Engineer: A phenylalanine on one of the target's helices lies among several side chains of the binder. The target is a polymerase nucleotidyl transferase domain-containing protein from Chroococcales.

Target sequence: MTLQDVMELAKQLSPMDKKCLVEQLSSEVNPEEVKPKTLEEIKAILIPYKPFLIERFKIQELGLFGSYVRGEQTKDSDVDILVEFSQVPTLFDLVEVEYLISDKLGLPVDLIDKKSLKAALREQILNETVYL

Starting binder: MPEDDYPESFIKKYAREYGKQVYGGDFKDPSEFSPEEIEEFKRALLEKYFRAIKRALSPKKLSLYSDETLNYIRRELERYGESLKEFFEQ

Here is the predicted structure of the unmutated complex.
């Protein structure tokens, strides 16, 4: 079966099936379009953004932990961010900071309040955290 | 430990932030909104609340947070819901 034979068969598809086929083939040709960012790429985006977050939300510390720090991230990995506030935040503040960082990075983010960690996990997470 | 009370209702706090972002001004009490402004504010407030429901107890937070924090977050989400219900019934 030649490429021409395949193209002739594809012409018989409905517009919807053609669209579906193009989408499937595009994902096979360009898998790197979903390649995860590196730790250094995330830092390069967030470090300049940090002063805005500090001013607006009274953030004391901001760091990265989890798979991105360990170099184990996949295209499906969330960016794990550790935060400490200098004042008690509202729940809306926490969720808004998470949203703003996720929007800035173009990646899913889990914003974790340092003071809220289980005691058993605190040292492990703090030891691996890379601060911005 | 999180405190039991807010210095002010979360509706007024969000109205203050909404006013700064949308109007570029200081606090505007929701009672001062036009009918069109109140509907936009309500829509924005619901969006913010549903985002909080989705994100405040995400799987990562359930796995990493202390039980005390998780219980606090559940109570806060209930208090937000009650305040929204009261506000929307006005």
């Amino acid at each position: 079966m030649t490429l021409q034979d395949v193209m002739e068969l594809a012409k018989q598809l409905s517009p919807m099936d053609k669209k579906c086929l193009v989408e499937q083939l595009s994902s096979e040709v360009n898998p790197e379009e979903v390649k995860p960012k590196t730790l250094e790429e995330i830092k390069a985006i967030l470090i300049p953004y940090k002063p805005f977050l500090i001013e607006r939300f009274k953030i004391q510390e901001l760091g990265l932990f989890g798979s991105y720090v360990r170099g184990e991230q996949t295209k499906d990995s969330d960016v794990d961010i550790l935060v400490e506030f200098s004042q008690v935040p509202t729940l809306f503040d926490l969720v808004e900071v998470e949203y703003l960082i996720s929007d800035k990075l173009g990646l899913p983010v889990d914003l974790i309040d340092k003071k809220s960690l289980k005691a058993a996990l605190r040292e492990q997470i703090l030891n691996e955290t890379v601060y911005l | 430990m999180p405190e039991d009370d807010y210095p002010e209702s979360f509706i007024k706090k969000y109205a203050r932030e909404y006013g700064k972002q949308v109007y570029g001004g200081d606090f505007k009490d929701p009672s001062e909104f036009s009918p069109e402004e109140i509907e936009e504010f309500k829509r924005a407030l619901l969006e913010k609340y549903f985002r909080a429901i989705k994100r405040a107890l995400s799987p990562k937070k359930l796995s990493l947070y202390s039980d005390e924090t998780l219980n606090y977050i559940r109570r806060e989400l209930e208090r937000y819901g009650e305040s929204l219900k009261e506000f929307f019934e006005q």

How is that site arranged?

Analyst: The target's Phe92 forms a hydrophobic patch with Leu91 and Val95, near its acidic Asp93, Glu96, Glu98 and Asp110. All structures and outcomes here are computed, and none is confirmed by experiment.

Engineer: The starting binder is our reference. In its second helix, Arg55 forms salt bridges with target Glu98 and Asp110, touches Val95 and hydrogen-bonds to the Val109 backbone. What does Arg55Trp do?

Analyst: Predicted affinity is lower. Tryptophan lies against target Leu91, Leu94, Val95 and Glu98 and hydrogen-bonds to Glu98, but that apparently cannot replace the salt bridges and backbone bond.

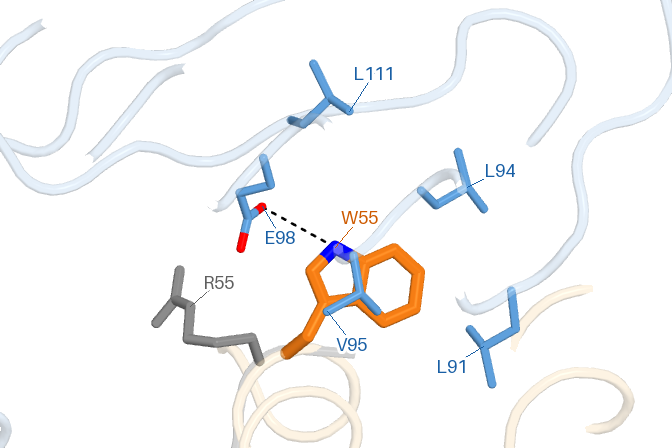
Arg55Trp near target Leu91, Val95 and Glu98, with the old binder overlaid on the new pose, the old side chain gray, the new orange and target residues blue. Each close-up shows one of several predicted models, with close polar atoms joined by dashes; the text goes by what most predictions agree on, which may be fewer bonds.

Engineer: And Arg55Asp, reversing that charge?

Analyst: It also lowers predicted affinity. Aspartate still touches target Val95 but puts a negative charge beside Glu98. Both substitutions suggest this acidic spot needs a positive partner, so Arg55 stays.

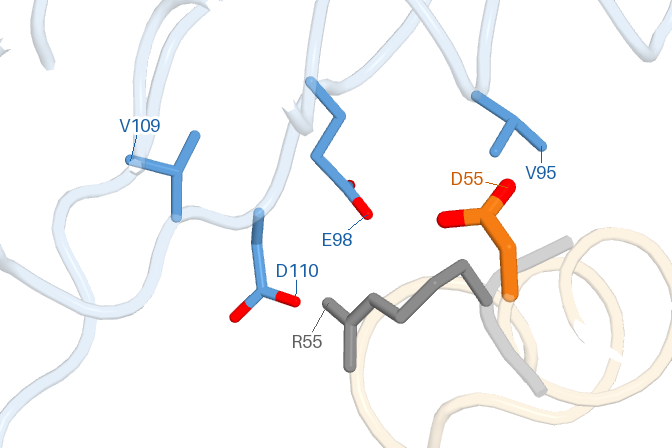
Arg55Asp with target Val95, Glu98 and Asp110.

Engineer: Glu76, in the binder's fourth helix, only grazes target Leu91. What about Glu76Arg?

Analyst: Predicted affinity is about the same. Arginine rests on Leu91, while binder Lys48 loses its salt bridge to target Glu96, perhaps offsetting that. The reference stands.

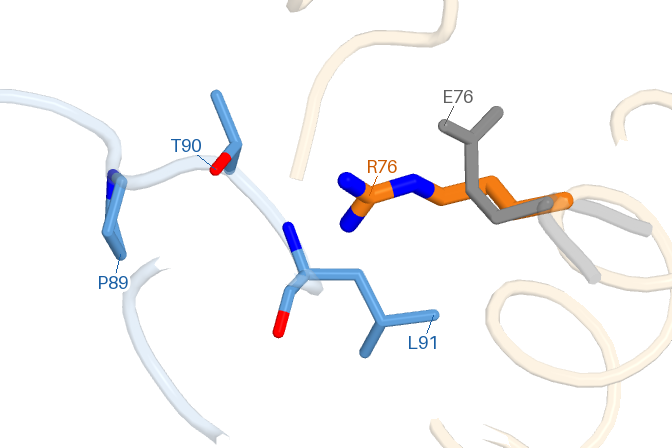
Arg55's fellow binder position 76, mutated as Glu76Arg, beside target Thr90 and Leu91.

Engineer: Binder Ser66, in a loop, makes a backbone-to-backbone hydrogen bond with target Ser116. How does Ser66Trp fare?

Analyst: There is no real change in predicted affinity, so serine stays. The bond survives and the ring meets target Ser116 and Lys118. The backbone probably matters more here than the side chain.

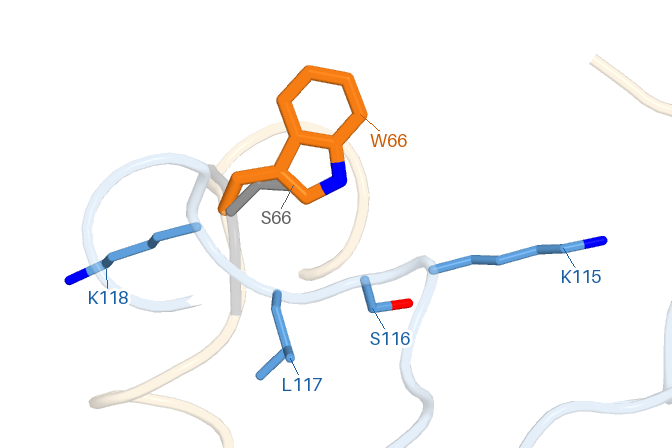
Ser66Trp with target Ser116 and Lys118.

Engineer: Tyr14, in the binder's first helix, has no stable contact with the target. What follows from Tyr14Glu?

Analyst: Predicted affinity is higher, and this becomes the reference. Glutamate lies against target Phe92, which may help. Yet it and binder Glu17 now sit near the like-charged target Asp93, and some contacts with Leu91 and Val95 disappear, so the explanation is incomplete.

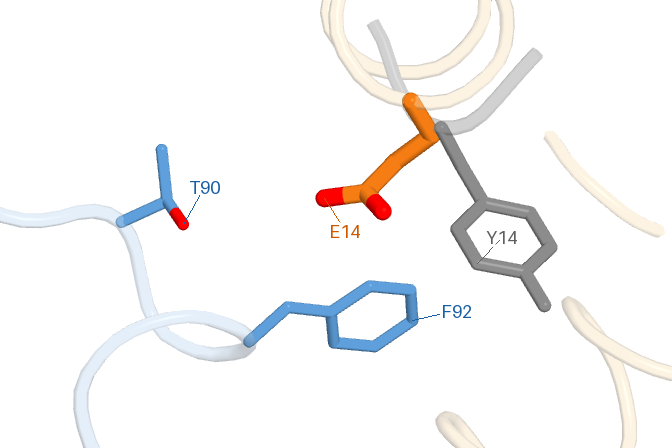
Tyr14Glu with target Thr90 and Phe92.

Engineer: Arg51, in the binder's second helix, rests on target Val95 and Tyr99. What does Arg51Leu change?

Analyst: Little, in predicted affinity. Leucine covers the same two residues, suggesting that nonpolar contact serves here with or without a charge. The mutation is not kept.

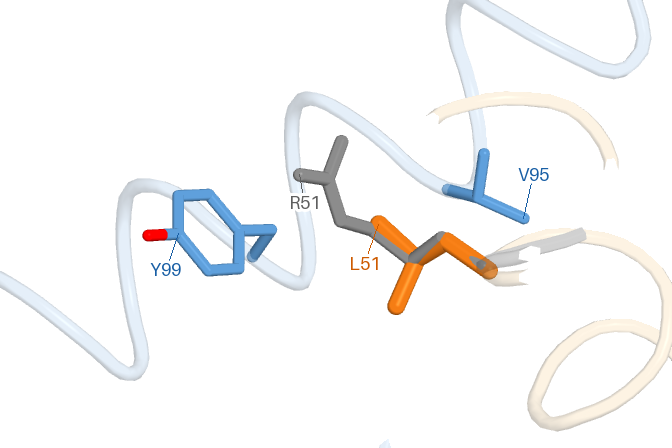
Arg51Leu with target Val95 and Tyr99.

Engineer: Gln21, in the binder's first helix, just brushes target Arg56. And Gln21His?

Analyst: Predicted affinity holds level. Histidine settles against Arg56, but that contact alone seems to add little. Glutamine remains.

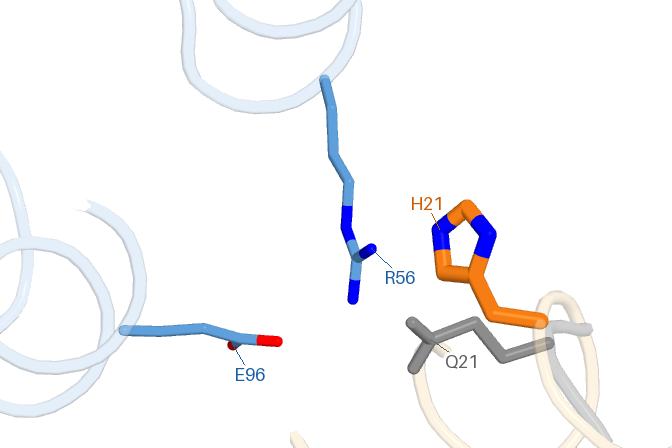
Gln21His with target Arg56 and Glu96.

Engineer: Ala52, in the binder's second helix, sits against target Phe92. What happens with Ala52Arg?

Analyst: Predicted affinity is far lower, and the mutation is dropped. No reliable pose emerges, so there are no contacts to trust. A long, charged side chain probably cannot fit against this hydrophobic patch.

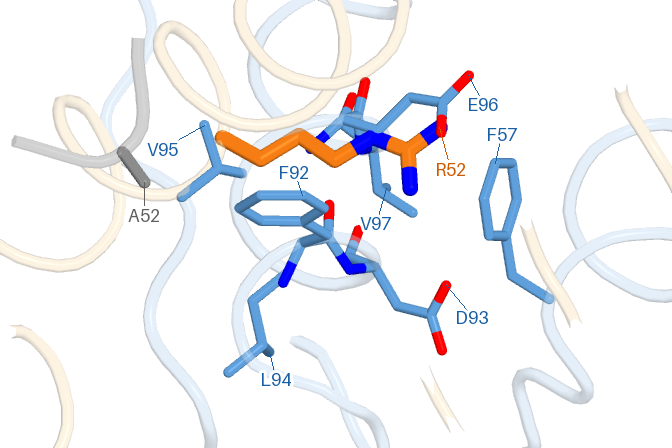
Ala52Arg overlaid on the earlier design's pose, near target Phe92, Val95 and Glu96.

Engineer: Leu45, on the same binder helix, has only marginal contact with target Phe92. What about Leu45Lys?

Analyst: That step gives lower predicted affinity. Lysine makes no lasting target contact, binder Glu14 leaves Phe92, and binder Lys13 loses a salt bridge to target Asp93. Leucine, which stays, may help position the first helix.

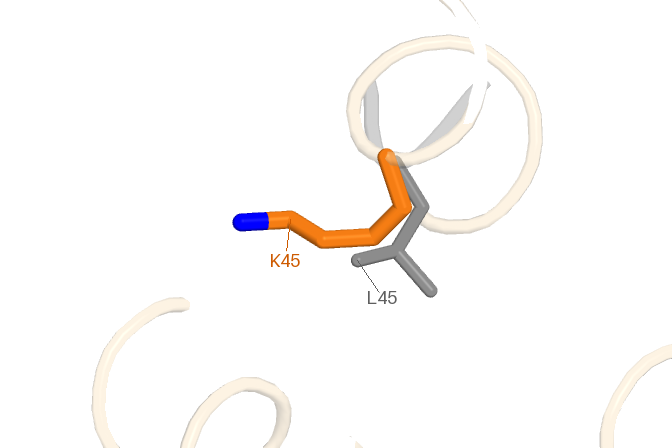
Leu45Lys with the old binder overlaid on the new pose and no target residue close enough to draw.

Engineer: Back to binder Gln21 and its light touch on target Arg56. How does Gln21Glu do?

Analyst: Predicted affinity is essentially unchanged, and so is the reference. Glutamate forms a salt bridge with Arg56, but the pairing may only repay the cost of taking both charges away from water.

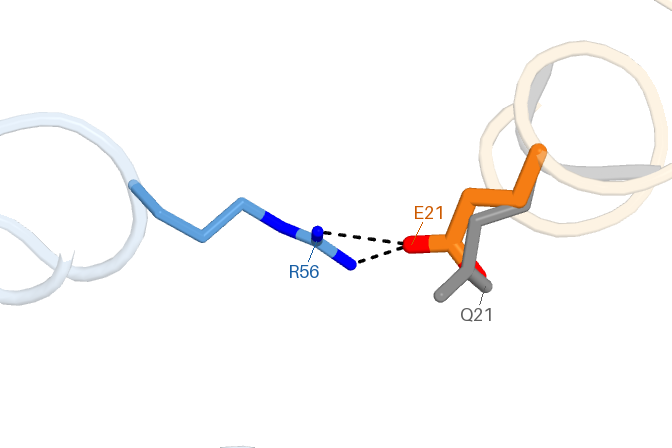
Gln21Glu beside target Arg56, with the old binder overlaid on the new pose.

Engineer: And Gln21Tyr at that position?

Analyst: Here predicted affinity is higher, making this the new reference. Tyrosine lies against both Arg56 and Phe52 of the target. Histidine and glutamate engage only Arg56, so the larger ring's reach may be what helps.

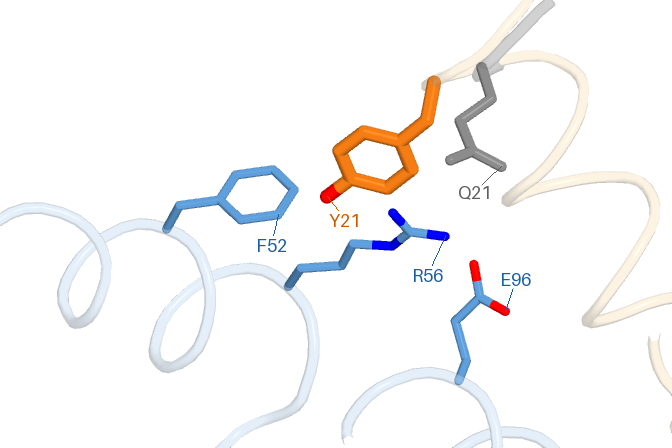
Gln21Tyr with target Phe52, Arg56 and Glu96.

Engineer: Lys48, in the binder's second helix, touches target Phe92 and Glu96, close to the like-charged Arg56. What does Lys48Gln do?

Analyst: Predicted affinity is much lower, so lysine stays. Glutamine keeps Phe92 but loses Glu96, and binder Lys13 and Glu14 lose contact with target Thr90 and Phe92, respectively. A positive charge near Glu96 probably outweighs any repulsion from Arg56.

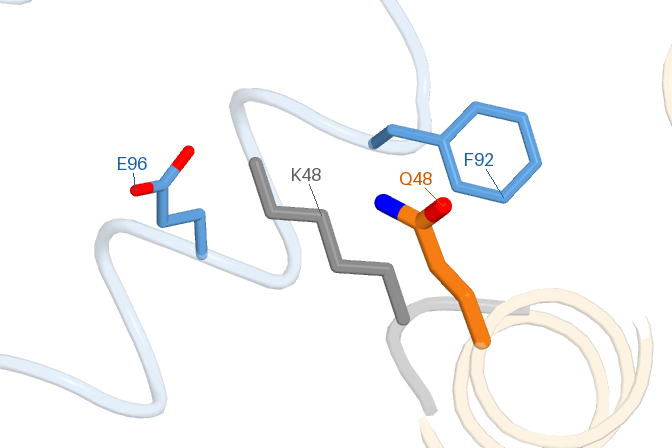
Lys48Gln with target Phe92 and Glu96.

Engineer: Ser63, in the binder's third helix, hydrogen-bonds through its backbone to target Lys118. What about Ser63Asp?

Analyst: Predicted affinity barely moves, and serine is retained. The backbone bond persists with no new salt bridge. Binder Tyr21 also loses target Phe52, which cautions against crediting that contact too heavily.

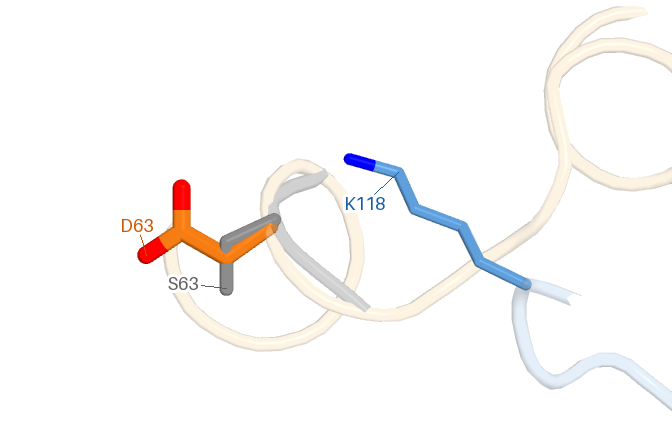
Ser63Asp with target Lys118.

Engineer: In the current reference, binder Ala52 touches target Val95. How does Ala52Trp fare?

Analyst: It gives far lower predicted affinity and is discarded. Tryptophan contacts target Leu91, Phe92 and Val95 and hydrogen-bonds to the Leu91 backbone. But binder Arg43 and Phe50 now meet target Asp17 and Val6, outside the usual site, suggesting a displaced pose. As with arginine, bulk is the likely problem.

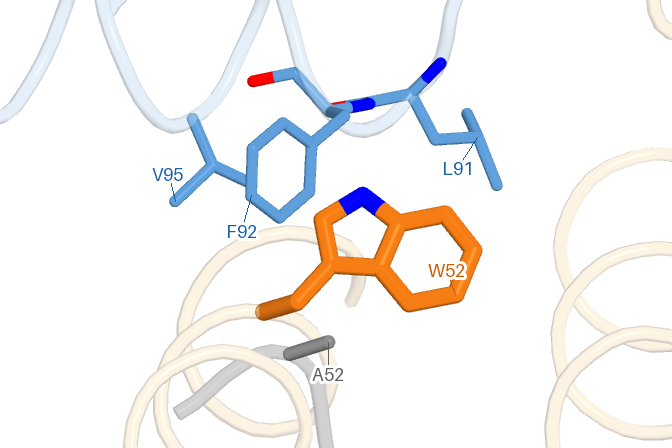
Ala52Trp near target Leu91, Phe92 and Val95, with the old binder overlaid on the new pose.

Engineer: Binder Glu14 lies against target Phe92, near the negative Asp93. What does Glu14Gln bring?

Analyst: Lower predicted affinity, so glutamate stays. Glutamine still touches Phe92 and removes the like-charge pairing. Touching Phe92 therefore cannot be glutamate's whole advantage, and the contacts do not explain the rest.

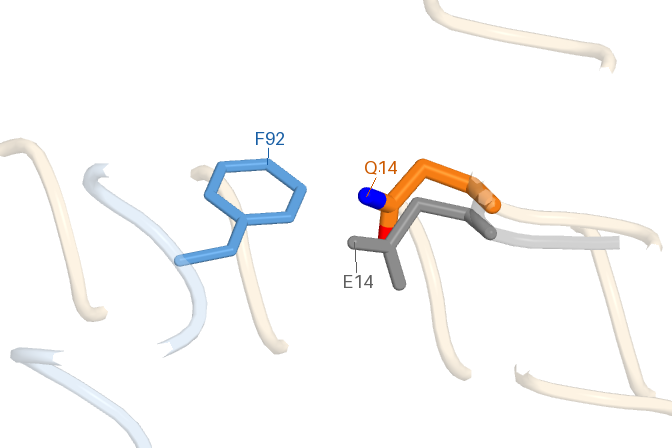
Glu14Gln beside target Phe92, with the old binder overlaid on the new pose.

Engineer: Thr69, in the binder's fourth helix, touches and hydrogen-bonds to target Ser116. And Thr69Ser?

Analyst: Predicted affinity is comparable, and the reference stands. Serine preserves both interactions, so threonine's methyl group seems dispensable.

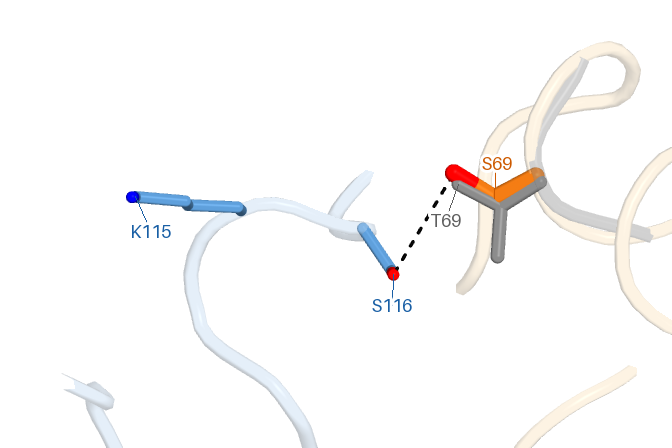
Thr69Ser with target Lys115 and Ser116.

Engineer: Which design comes out best overall?

Analyst: Tyr14Glu/Gln21Tyr, with far higher predicted affinity than the start and a confidently modelled interface.

Final binder: MPEDDYPESFIKKEAREYGKYVYGGDFKDPSEFSPEEIEEFKRALLEKYFRAIKRALSPKKLSLYSDETLNYIRRELERYGESLKEFFEQ

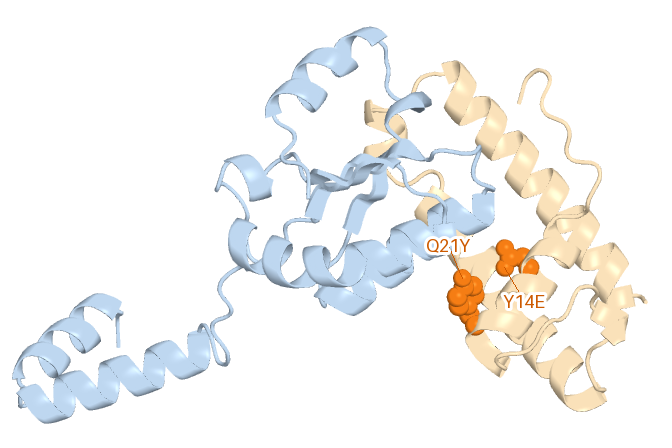
The whole final complex, with the target pale blue, the binder pale orange and the Tyr14Glu/Gln21Tyr side chains as orange spheres.

Engineer: What does this target want from a binder?

Analyst: The predictions favor covering its Leu91, Phe92 and Val95 patch with binder Phe10, Tyr49, Leu77 and Tyr80, alongside a small residue at 52 and leucine at 45. They favor positive side chains facing its acids: Lys48 near target Glu96, and Arg55, joined by Lys61, at target Glu98 and Asp110. On the binder's first helix, they prefer glutamate at 14 and tyrosine at 21.

Binder residues 63 to 66 supply backbone hydrogen bonds, with Leu64 and Tyr65 against target Ile112. Binder positions 51, 63, 66, 69 and 76 tolerate the substitutions tried. The predictions argue against bulk at 52, removing the charge at 14, 48 or 55, and assuming that extra contacts mean tighter binding.